Designing a minibinder for a Bacillales receiver domain protein

The target is a cyclic-phosphate processing receiver domain-containing protein from Bacillales, possibly just one domain of it. The site spans a helix, a neighbouring strand and nearby loops, and mixes acidic with hydrophobic side chains.

Target sequence: MIHVYLDDYRACPKGFVLASNAEECKQLLDLETVGILSLDYDLGWAQPTGYEVVRHIVESGRYPEHIYLHTSSAAGRMQMYHMLSTNAPTNIQLHNGPMPDALLKEIADE

Starting minibinder, 70 residues: SEIAERWARQLEPSPEGREILALVAEFARSDDPERRRSLRERAERLASGTQAEVAVRMLFALVERARAQQ

Predicted complex (target, then binder):
């Protein structure tokens, strides 16, 4: 089981696998068991957004156990949260915001 | 591919990572199932307990996918 951080510019937290774009993130979701996924929305000029990853999760039915949204884009966060919250099974822990510092420390210390 | 290059760049800085890349390249050229299994197992042992484990799995999966599409 791995933890995935989708971001094109921020430093990847310790204990996470970095996905720098939507395609890398989708590959990780297809081939690995993902515990925690934290999503950004804006992934660089002319790149698909984090919403592309959300669509892939919903279409495949392969959900991480925990999903966080660490984007600074309010519109992007709302778009991603709405799609996930309306489609995700009840056992999925969906969070409408970034990982708390205590969680980041816990994963870094594993 | 660009995805394969992304994972390869994670391995390039270390001597162990460069040995792993050589094993992936040999795996890509080999048709012998026994040789292919041996190369993969050796690469996985070199990466064991390190941050390279995911990169190794991704590279071998990408090579497998590319061969299956021929």
């Amino acid at each position: 089981m791995i933890h995935v951080y989708l971001d094109d510019y921020r430093a990847c937290p310790k204990g996470f696998v970095l996905a720098s774009n939507a395609e890398e993130c989708k590959q990780l979701l297809d081939l690995e068991t993902v515990g925690i996924l934290s999503l950004d929305y804006d992934l660089g000029w002319a790149q698909p957004t984090g919403y592309e990853v959300v669509r892939h999760i919903v279409e495949s039915g392969r959900y991480p156990e925990h999903i966080y949204l660490h984007t600074s884009s309010a519109a992007g966060r709302m778009q991603m949260y709405h799609m996930l919250s309306t489609n995700a099974p009840t056992n999925i822990q969906l969070h409408n915001g970034p990982m708390p510092d205590a969680l980041l420390k816990e994963i870094a210390d594993e | 591919s660009e995805i394969a290059e992304r994972w390869a760049r994670q391995l390039e800085p270390s001597p162990e990572g460069r040995e792993i890349l050589a094993l992936v390249a040999e795996f890509a050229r080999s048709d012998d199932p026994e040789r292919r299994r041996s190369l993969r197992e050796r690469a996985e042992r070199l990466a064991s307990g390190t941050q390279a484990e995911v990169a190794v799995r991704m590279l071998f999966a990408l090579v497998e996918r590319a061969r299956a599409q021929q």

The binder's first and fourth helices face the site. Each step makes substitutions in the running best, which is initially this starting design. All structures and outcomes here are computed predictions, and none has been confirmed by experiment.

1. Q: Binder Arg57 forms a salt bridge with target Glu32, and binder Ala61 rests against target Leu31. Following R57G+A61S, how does binding compare with the running best? A: It is predicted to be far worse, and the starting design stays. No reliable pose emerges. Glycine removes the charge and tends to loosen helices, while serine is a polar neighbour for leucine, so either could be responsible.

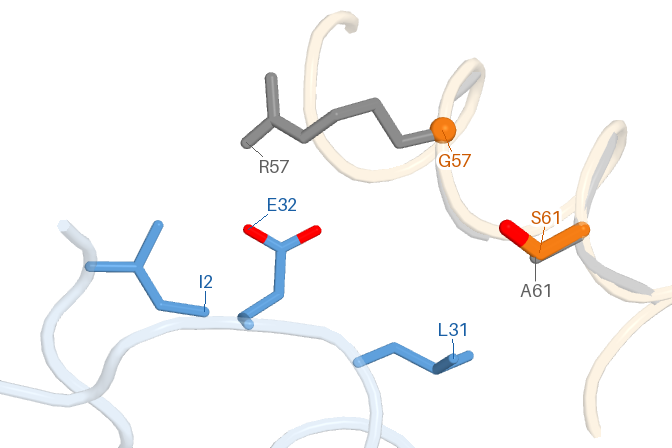
R57G+A61S overlaid on the earlier pose, with old side chains in gray, new ones in orange and target Ile2, Leu31 and Glu32 in blue. These views use one predicted model apiece and draw its polar contacts as dashes; the text goes by what most predictions agree on, which may be fewer bonds.

2. Q: Binder Trp7 hydrogen-bonds to target Gln27 and lies against Leu28, while binder Thr50 has no steady contact. Is the binder improved by W7Y+T50I? A: It appears so, by a large predicted margin, and this becomes the running best. Tyr7 hydrogen-bonds to target Glu24, and Ile50 meets target Ile2. Binder Ile3, Gln51 and Val54 gain contacts with target Glu24, the Phe16 backbone and Ile2, respectively. The new polar bonds and wider hydrophobic cover may both contribute.

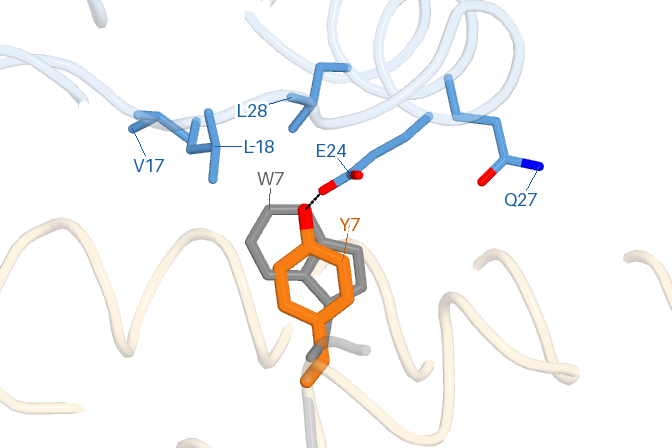
W7Y beside target Val17, Leu18, Glu24, Gln27 and Leu28.

3. Q: Binder Arg6 and Arg57 form salt bridges with target Glu24 and Glu32, respectively. Will R6M+R57K let the binder engage the target more strongly? A: No, the prediction is far weaker binding, and the running best stands. The binder cannot be placed with confidence. Methionine cannot pair with an acid, and lysine may be an imperfect replacement for arginine.

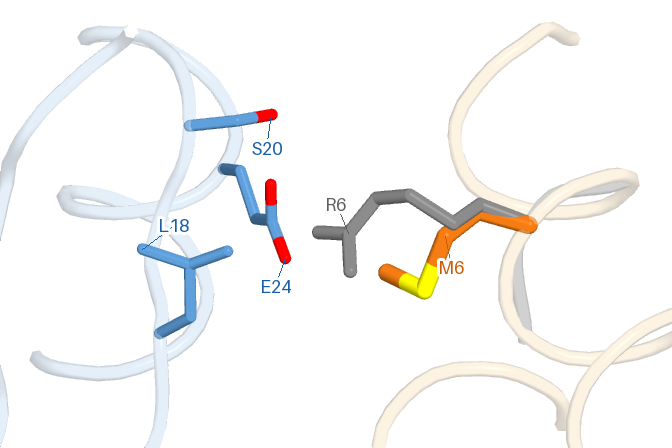
R6M overlaid on the earlier pose, near target Leu18, Ser20 and Glu24.

4. Q: Binder Arg57 pairs with target Glu32, and binder Leu62 only grazes target Gln27. Following R57K+L62Q, how does binding compare? A: It is predicted to be far worse, so neither is kept. Lys57 retains the salt bridge and Gln62 hydrogen-bonds to target Gln27, but binder Ile50, Gln51 and Met58 lose their respective contacts with target Ile2, Phe16 and Leu31. Those losses seem to outweigh the added bond.

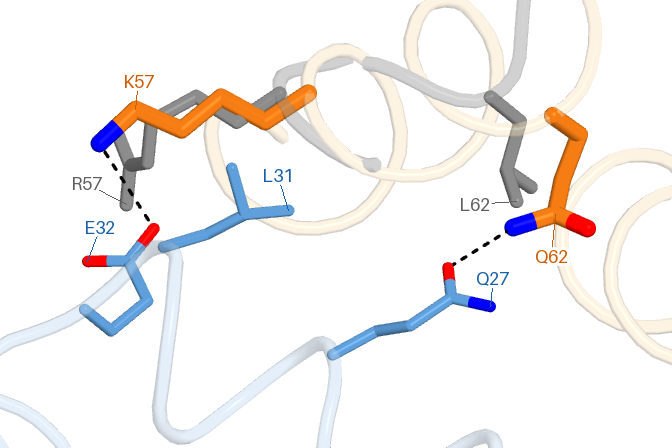
R57K+L62Q with target Gln27, Leu31 and Glu32.

5. Q: Binder Ile50 sits against target Ile2, and binder Arg57 bridges to target Glu32. Is the binder improved by I50S+R57K? A: It appears not; predicted binding worsens sharply, and the pair is dropped. There is no dependable pose to inspect. Small, polar serine probably gives up the hydrophobic contact, though lysine may share the blame.

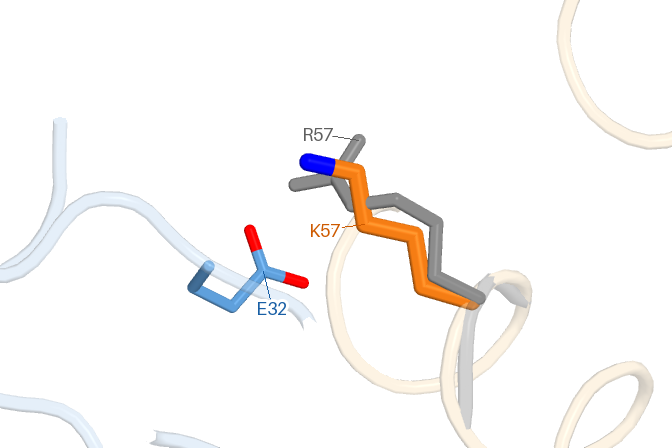
R57K overlaid on the earlier pose, beside target Glu32.

6. Q: Binder Arg29, in the second helix, has no steady target contact, while binder Met58 nestles among target Gln27, Leu28 and Leu31. Will R29A+M58I strengthen engagement? A: No, it is predicted to be far weaker, and the running best holds. The pose is uncertain. Isoleucine branches near the backbone and may lack methionine's reach, while losing Arg29 could affect the binder's own fold.

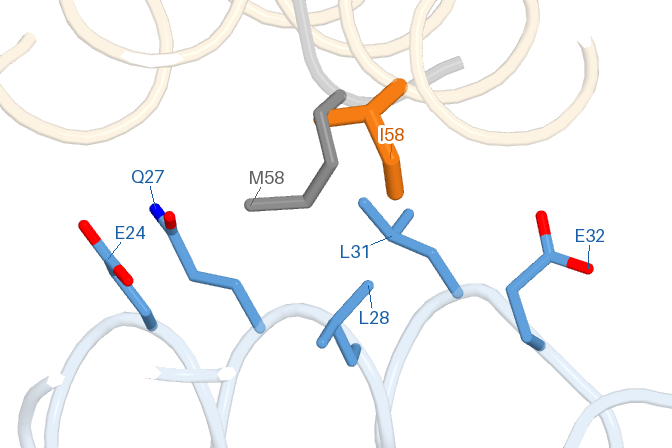
M58I with target Glu24, Gln27, Leu28, Leu31 and Glu32.

7. Q: Binder Gln51 hydrogen-bonds to the backbone of target Phe16, and binder Met58 lies against the target helix. Following Q51L+M58Y, how does binding compare? A: It is computed to be far worse, and both are discarded. No convincing pose is found. Leucine's side chain cannot make that hydrogen bond, and a rigid tyrosine ring may fit poorly where flexible methionine sits.

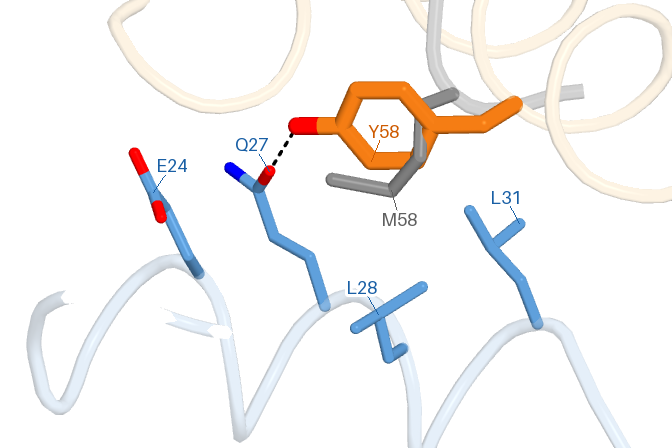
M58Y with target Glu24, Gln27, Leu28 and Leu31.

8. Q: Binder Ala52 makes no lasting target contact, whereas binder Met58 touches target Gln27, Leu28 and Leu31. Is the binder improved by A52V+M58I? A: It appears not; predicted binding worsens, and the running best stays. Val52 also lacks a steady partner, and Ile58 keeps the leucines but loses Gln27. Binder Tyr7 loses its bond to target Glu24, and binder Arg65 loses a salt bridge to target Glu23, suggesting a shift in how the binder sits.

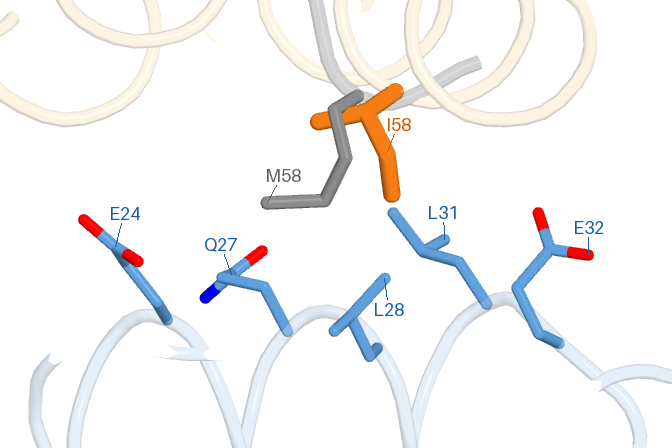
M58I among target Glu24, Gln27, Leu28, Leu31 and Glu32.

9. Q: Binder Tyr7 hydrogen-bonds to target Glu24, and binder Leu62 brushes target Gln27. Will Y7K+L62N let the binder engage more strongly? A: No, less strongly by prediction, so neither carries forward. Lys7 forms a salt bridge with Glu24, and Asn62 remains marginal. Binder Met58 loses target Gln27 and binder Arg65 loses target Glu23, which may cost more than the new charge pair provides.

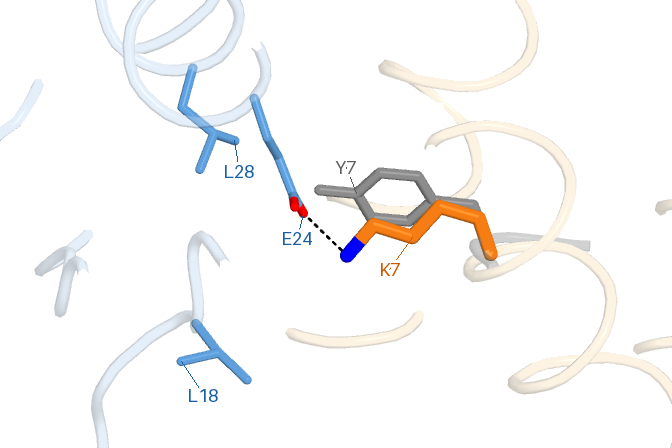
Y7K with target Leu18, Glu24 and Leu28.

10. Q: Binder Val54 fits against target Ile2 and Val17, while binder Leu62 hardly reaches target Gln27. Following V54R+L62H, how does binding compare? A: It is predicted to be far worse, leaving the running best unchanged. No trustworthy pose results. A long, charged arginine on a hydrophobic patch is the likelier problem, although histidine is not cleared.

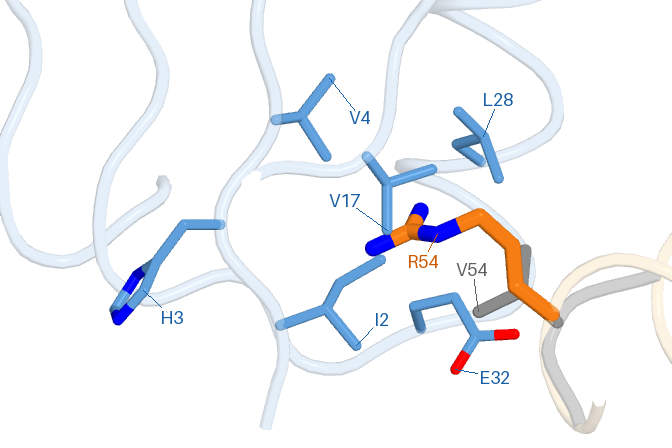
V54R overlaid on the earlier pose, with target residues including Ile2, Val17, Leu28 and Glu32.

11. Q: Binder Tyr7 bonds to target Glu24, and binder Met58 covers target Gln27, Leu28 and Leu31. Is the binder improved by Y7R+M58V? A: It appears not; modelled binding worsens greatly, and the pair is set aside. Arg7 makes a salt bridge with Glu24 and a hydrogen bond to the target's Leu18 backbone, but Val58 only skims methionine's former partners. Added polar contacts apparently do not make up for thinner packing.

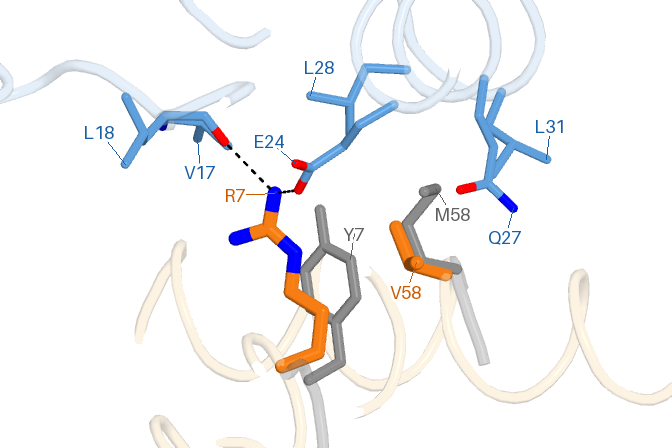
Y7R+M58V with target Val17, Leu18, Glu24, Gln27, Leu28 and Leu31.

12. Q: Binder Tyr7 and Gln51 hydrogen-bond to target Glu24 and the Phe16 backbone, respectively. Will Y7M+Q51F strengthen engagement? A: No, it is expected to be far weaker, and neither is retained. The binder's placement is unresolved. Both substitutions replace a hydrogen-bonding side chain with a nonpolar one, plausibly removing bonds that help orient the helices.

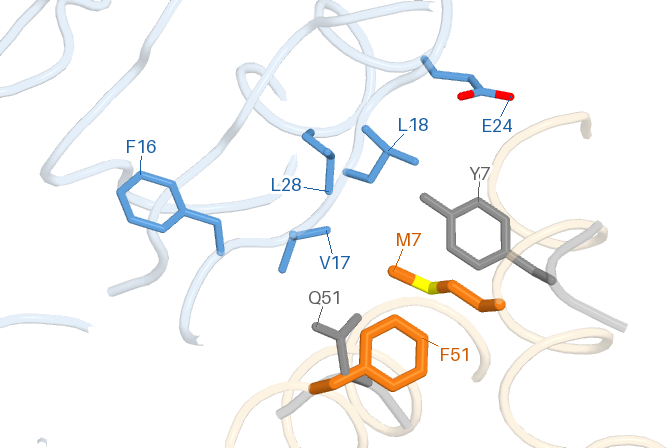
Y7M+Q51F with target Phe16, Val17, Leu18, Glu24 and Leu28.

13. Q: Binder Tyr7 bonds to target Glu24, and binder Ala61 touches target Leu31. Following Y7K+A61W, how does binding compare? A: It is predicted to be far worse, and the running best remains. Lys7 pairs with Glu24, and Trp61 covers target Gln27 and Leu31, but binder Arg65 loses its bridge to target Glu23. That loss also accompanies Y7K in step 9, so lysine may be involved, and tryptophan's bulk could add to the cost.

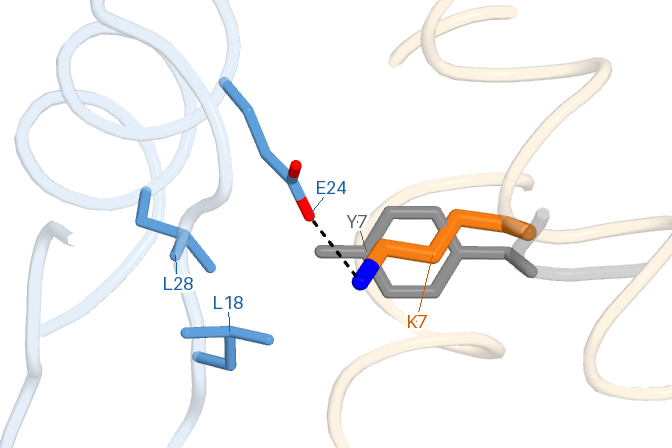
Y7K beside target Leu18, Glu24 and Leu28.

14. Q: Binder Tyr7 bonds to target Glu24, while binder Val54 contacts target Ile2 and Val17. Is the binder improved by Y7D+V54M? A: It appears not; predicted binding falls steeply, and both are dropped. Without a reliable pose, the reasons are tentative: aspartate may repel Glu24, and methionine may crowd the space valine occupies.

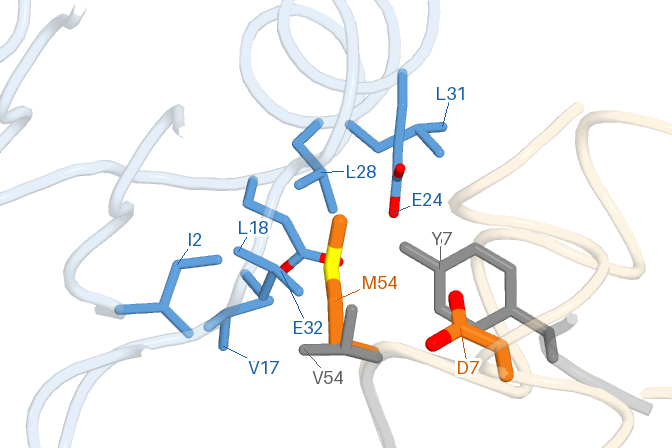
Y7D+V54M overlaid on the earlier pose, with target residues including Ile2, Val17, Glu24 and Leu28.

15. Q: Binder Arg6 forms a salt bridge with target Glu24, and binder Gln51 bonds to the target's Phe16 backbone. Will R6F+Q51V let the binder engage more strongly? A: No, far less strongly in the prediction, so the running best is kept. No clear pose emerges. Neither new side chain can reproduce its predecessor's polar interaction, which probably contributes.

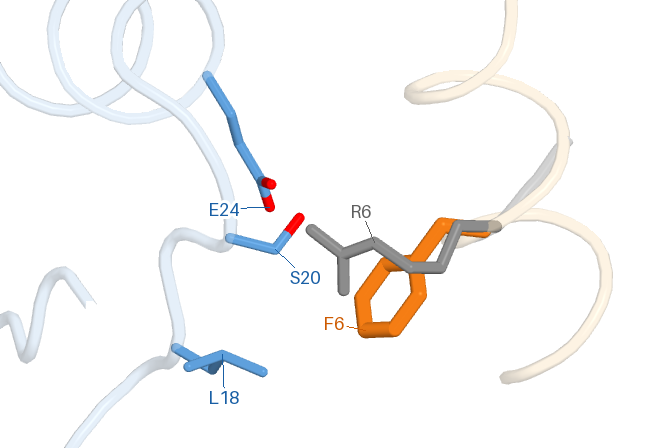
R6F overlaid on the earlier pose, near target Leu18, Ser20 and Glu24.

16. Q: Binder Leu39, in the third helix, has no steady target contact, while binder Met58 meets target Gln27, Leu28 and Leu31. Following L39A+M58I, how does binding compare? A: It is predicted to be worse, and neither is adopted. Ala39 gains no contact, and Ile58 holds only the leucines. As in step 8, binder Tyr7 and Arg65 lose their bonds to target Glu24 and Glu23. The repeated pattern points toward M58I without isolating it.

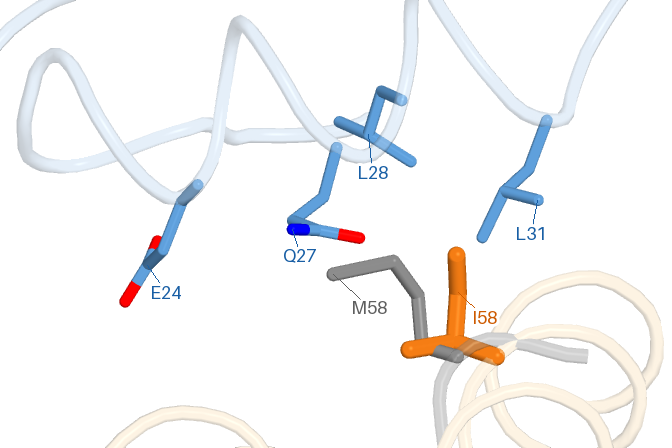
M58I beside target Glu24, Gln27, Leu28 and Leu31.

17. Q: Binder Ile3 lies against target Glu23 and Glu24, and binder Ala61 touches target Leu31. Is the binder improved by I3V+A61L? A: It appears so; predicted binding is better, and this becomes the running best. Val3 keeps only Glu24, while Leu61 reaches target Gln27 as well as Leu31. Binder Arg6 gains contact with target Leu18 and a hydrogen bond to target Ser20, although binder Gln51 and Val54 let go of target Phe16 and Val17. Leucine may fill spare room, and valine may let the first helix settle differently, but their shares cannot be separated.

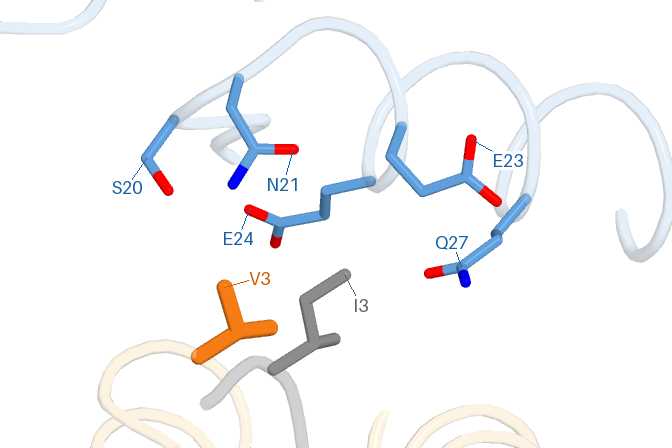
I3V with target Ser20, Asn21, Glu23, Glu24 and Gln27.

The overall best design carries I3V+W7Y+T50I+A61L, from steps 2 and 17. It is predicted to bind far better than the start, with a confidently modelled interface.

Final sequence: SEVAERYARQLEPSPEGREILALVAEFARSDDPERRRSLRERAERLASGIQAEVAVRMLFLLVERARAQQ

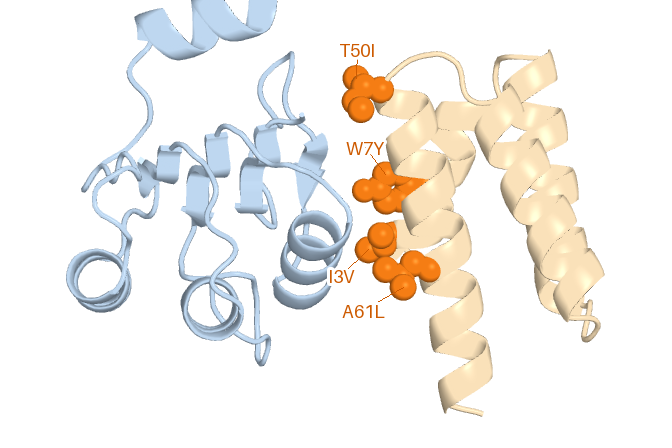
The final complex, with the target in pale blue, the binder in pale orange and side chains that differ from the start as orange spheres.

What does this target want from a binder? The predictions favor a hydrophobic face on the binder's fourth helix. Flexible Met58 and medium-sized Leu61 cover the target helix around Gln27, Leu28 and Leu31, while aliphatic Ile50 and Val54 on the binder meet target Ile2.

Around that face, they favor partners for the target's acids: binder Arg6, Arg57 and Arg65 pair with target Glu24, Glu32 and Glu23, respectively. Target Glu24 also takes a hydrogen bond from binder Tyr7 and rests against the compact binder Val3.

Because the substitutions come in pairs, the cautions about single binder positions are inferences. The predictions disfavor designs with isoleucine, valine or tyrosine at 58, long side chains at 54, serine at 50, or serine or tryptophan at 61. They also disfavor those that give up Tyr7, Arg6 or Arg57, even when lysine preserves the charge at 57. An extra salt bridge or hydrogen bond is best judged alongside the packing and bonds lost elsewhere.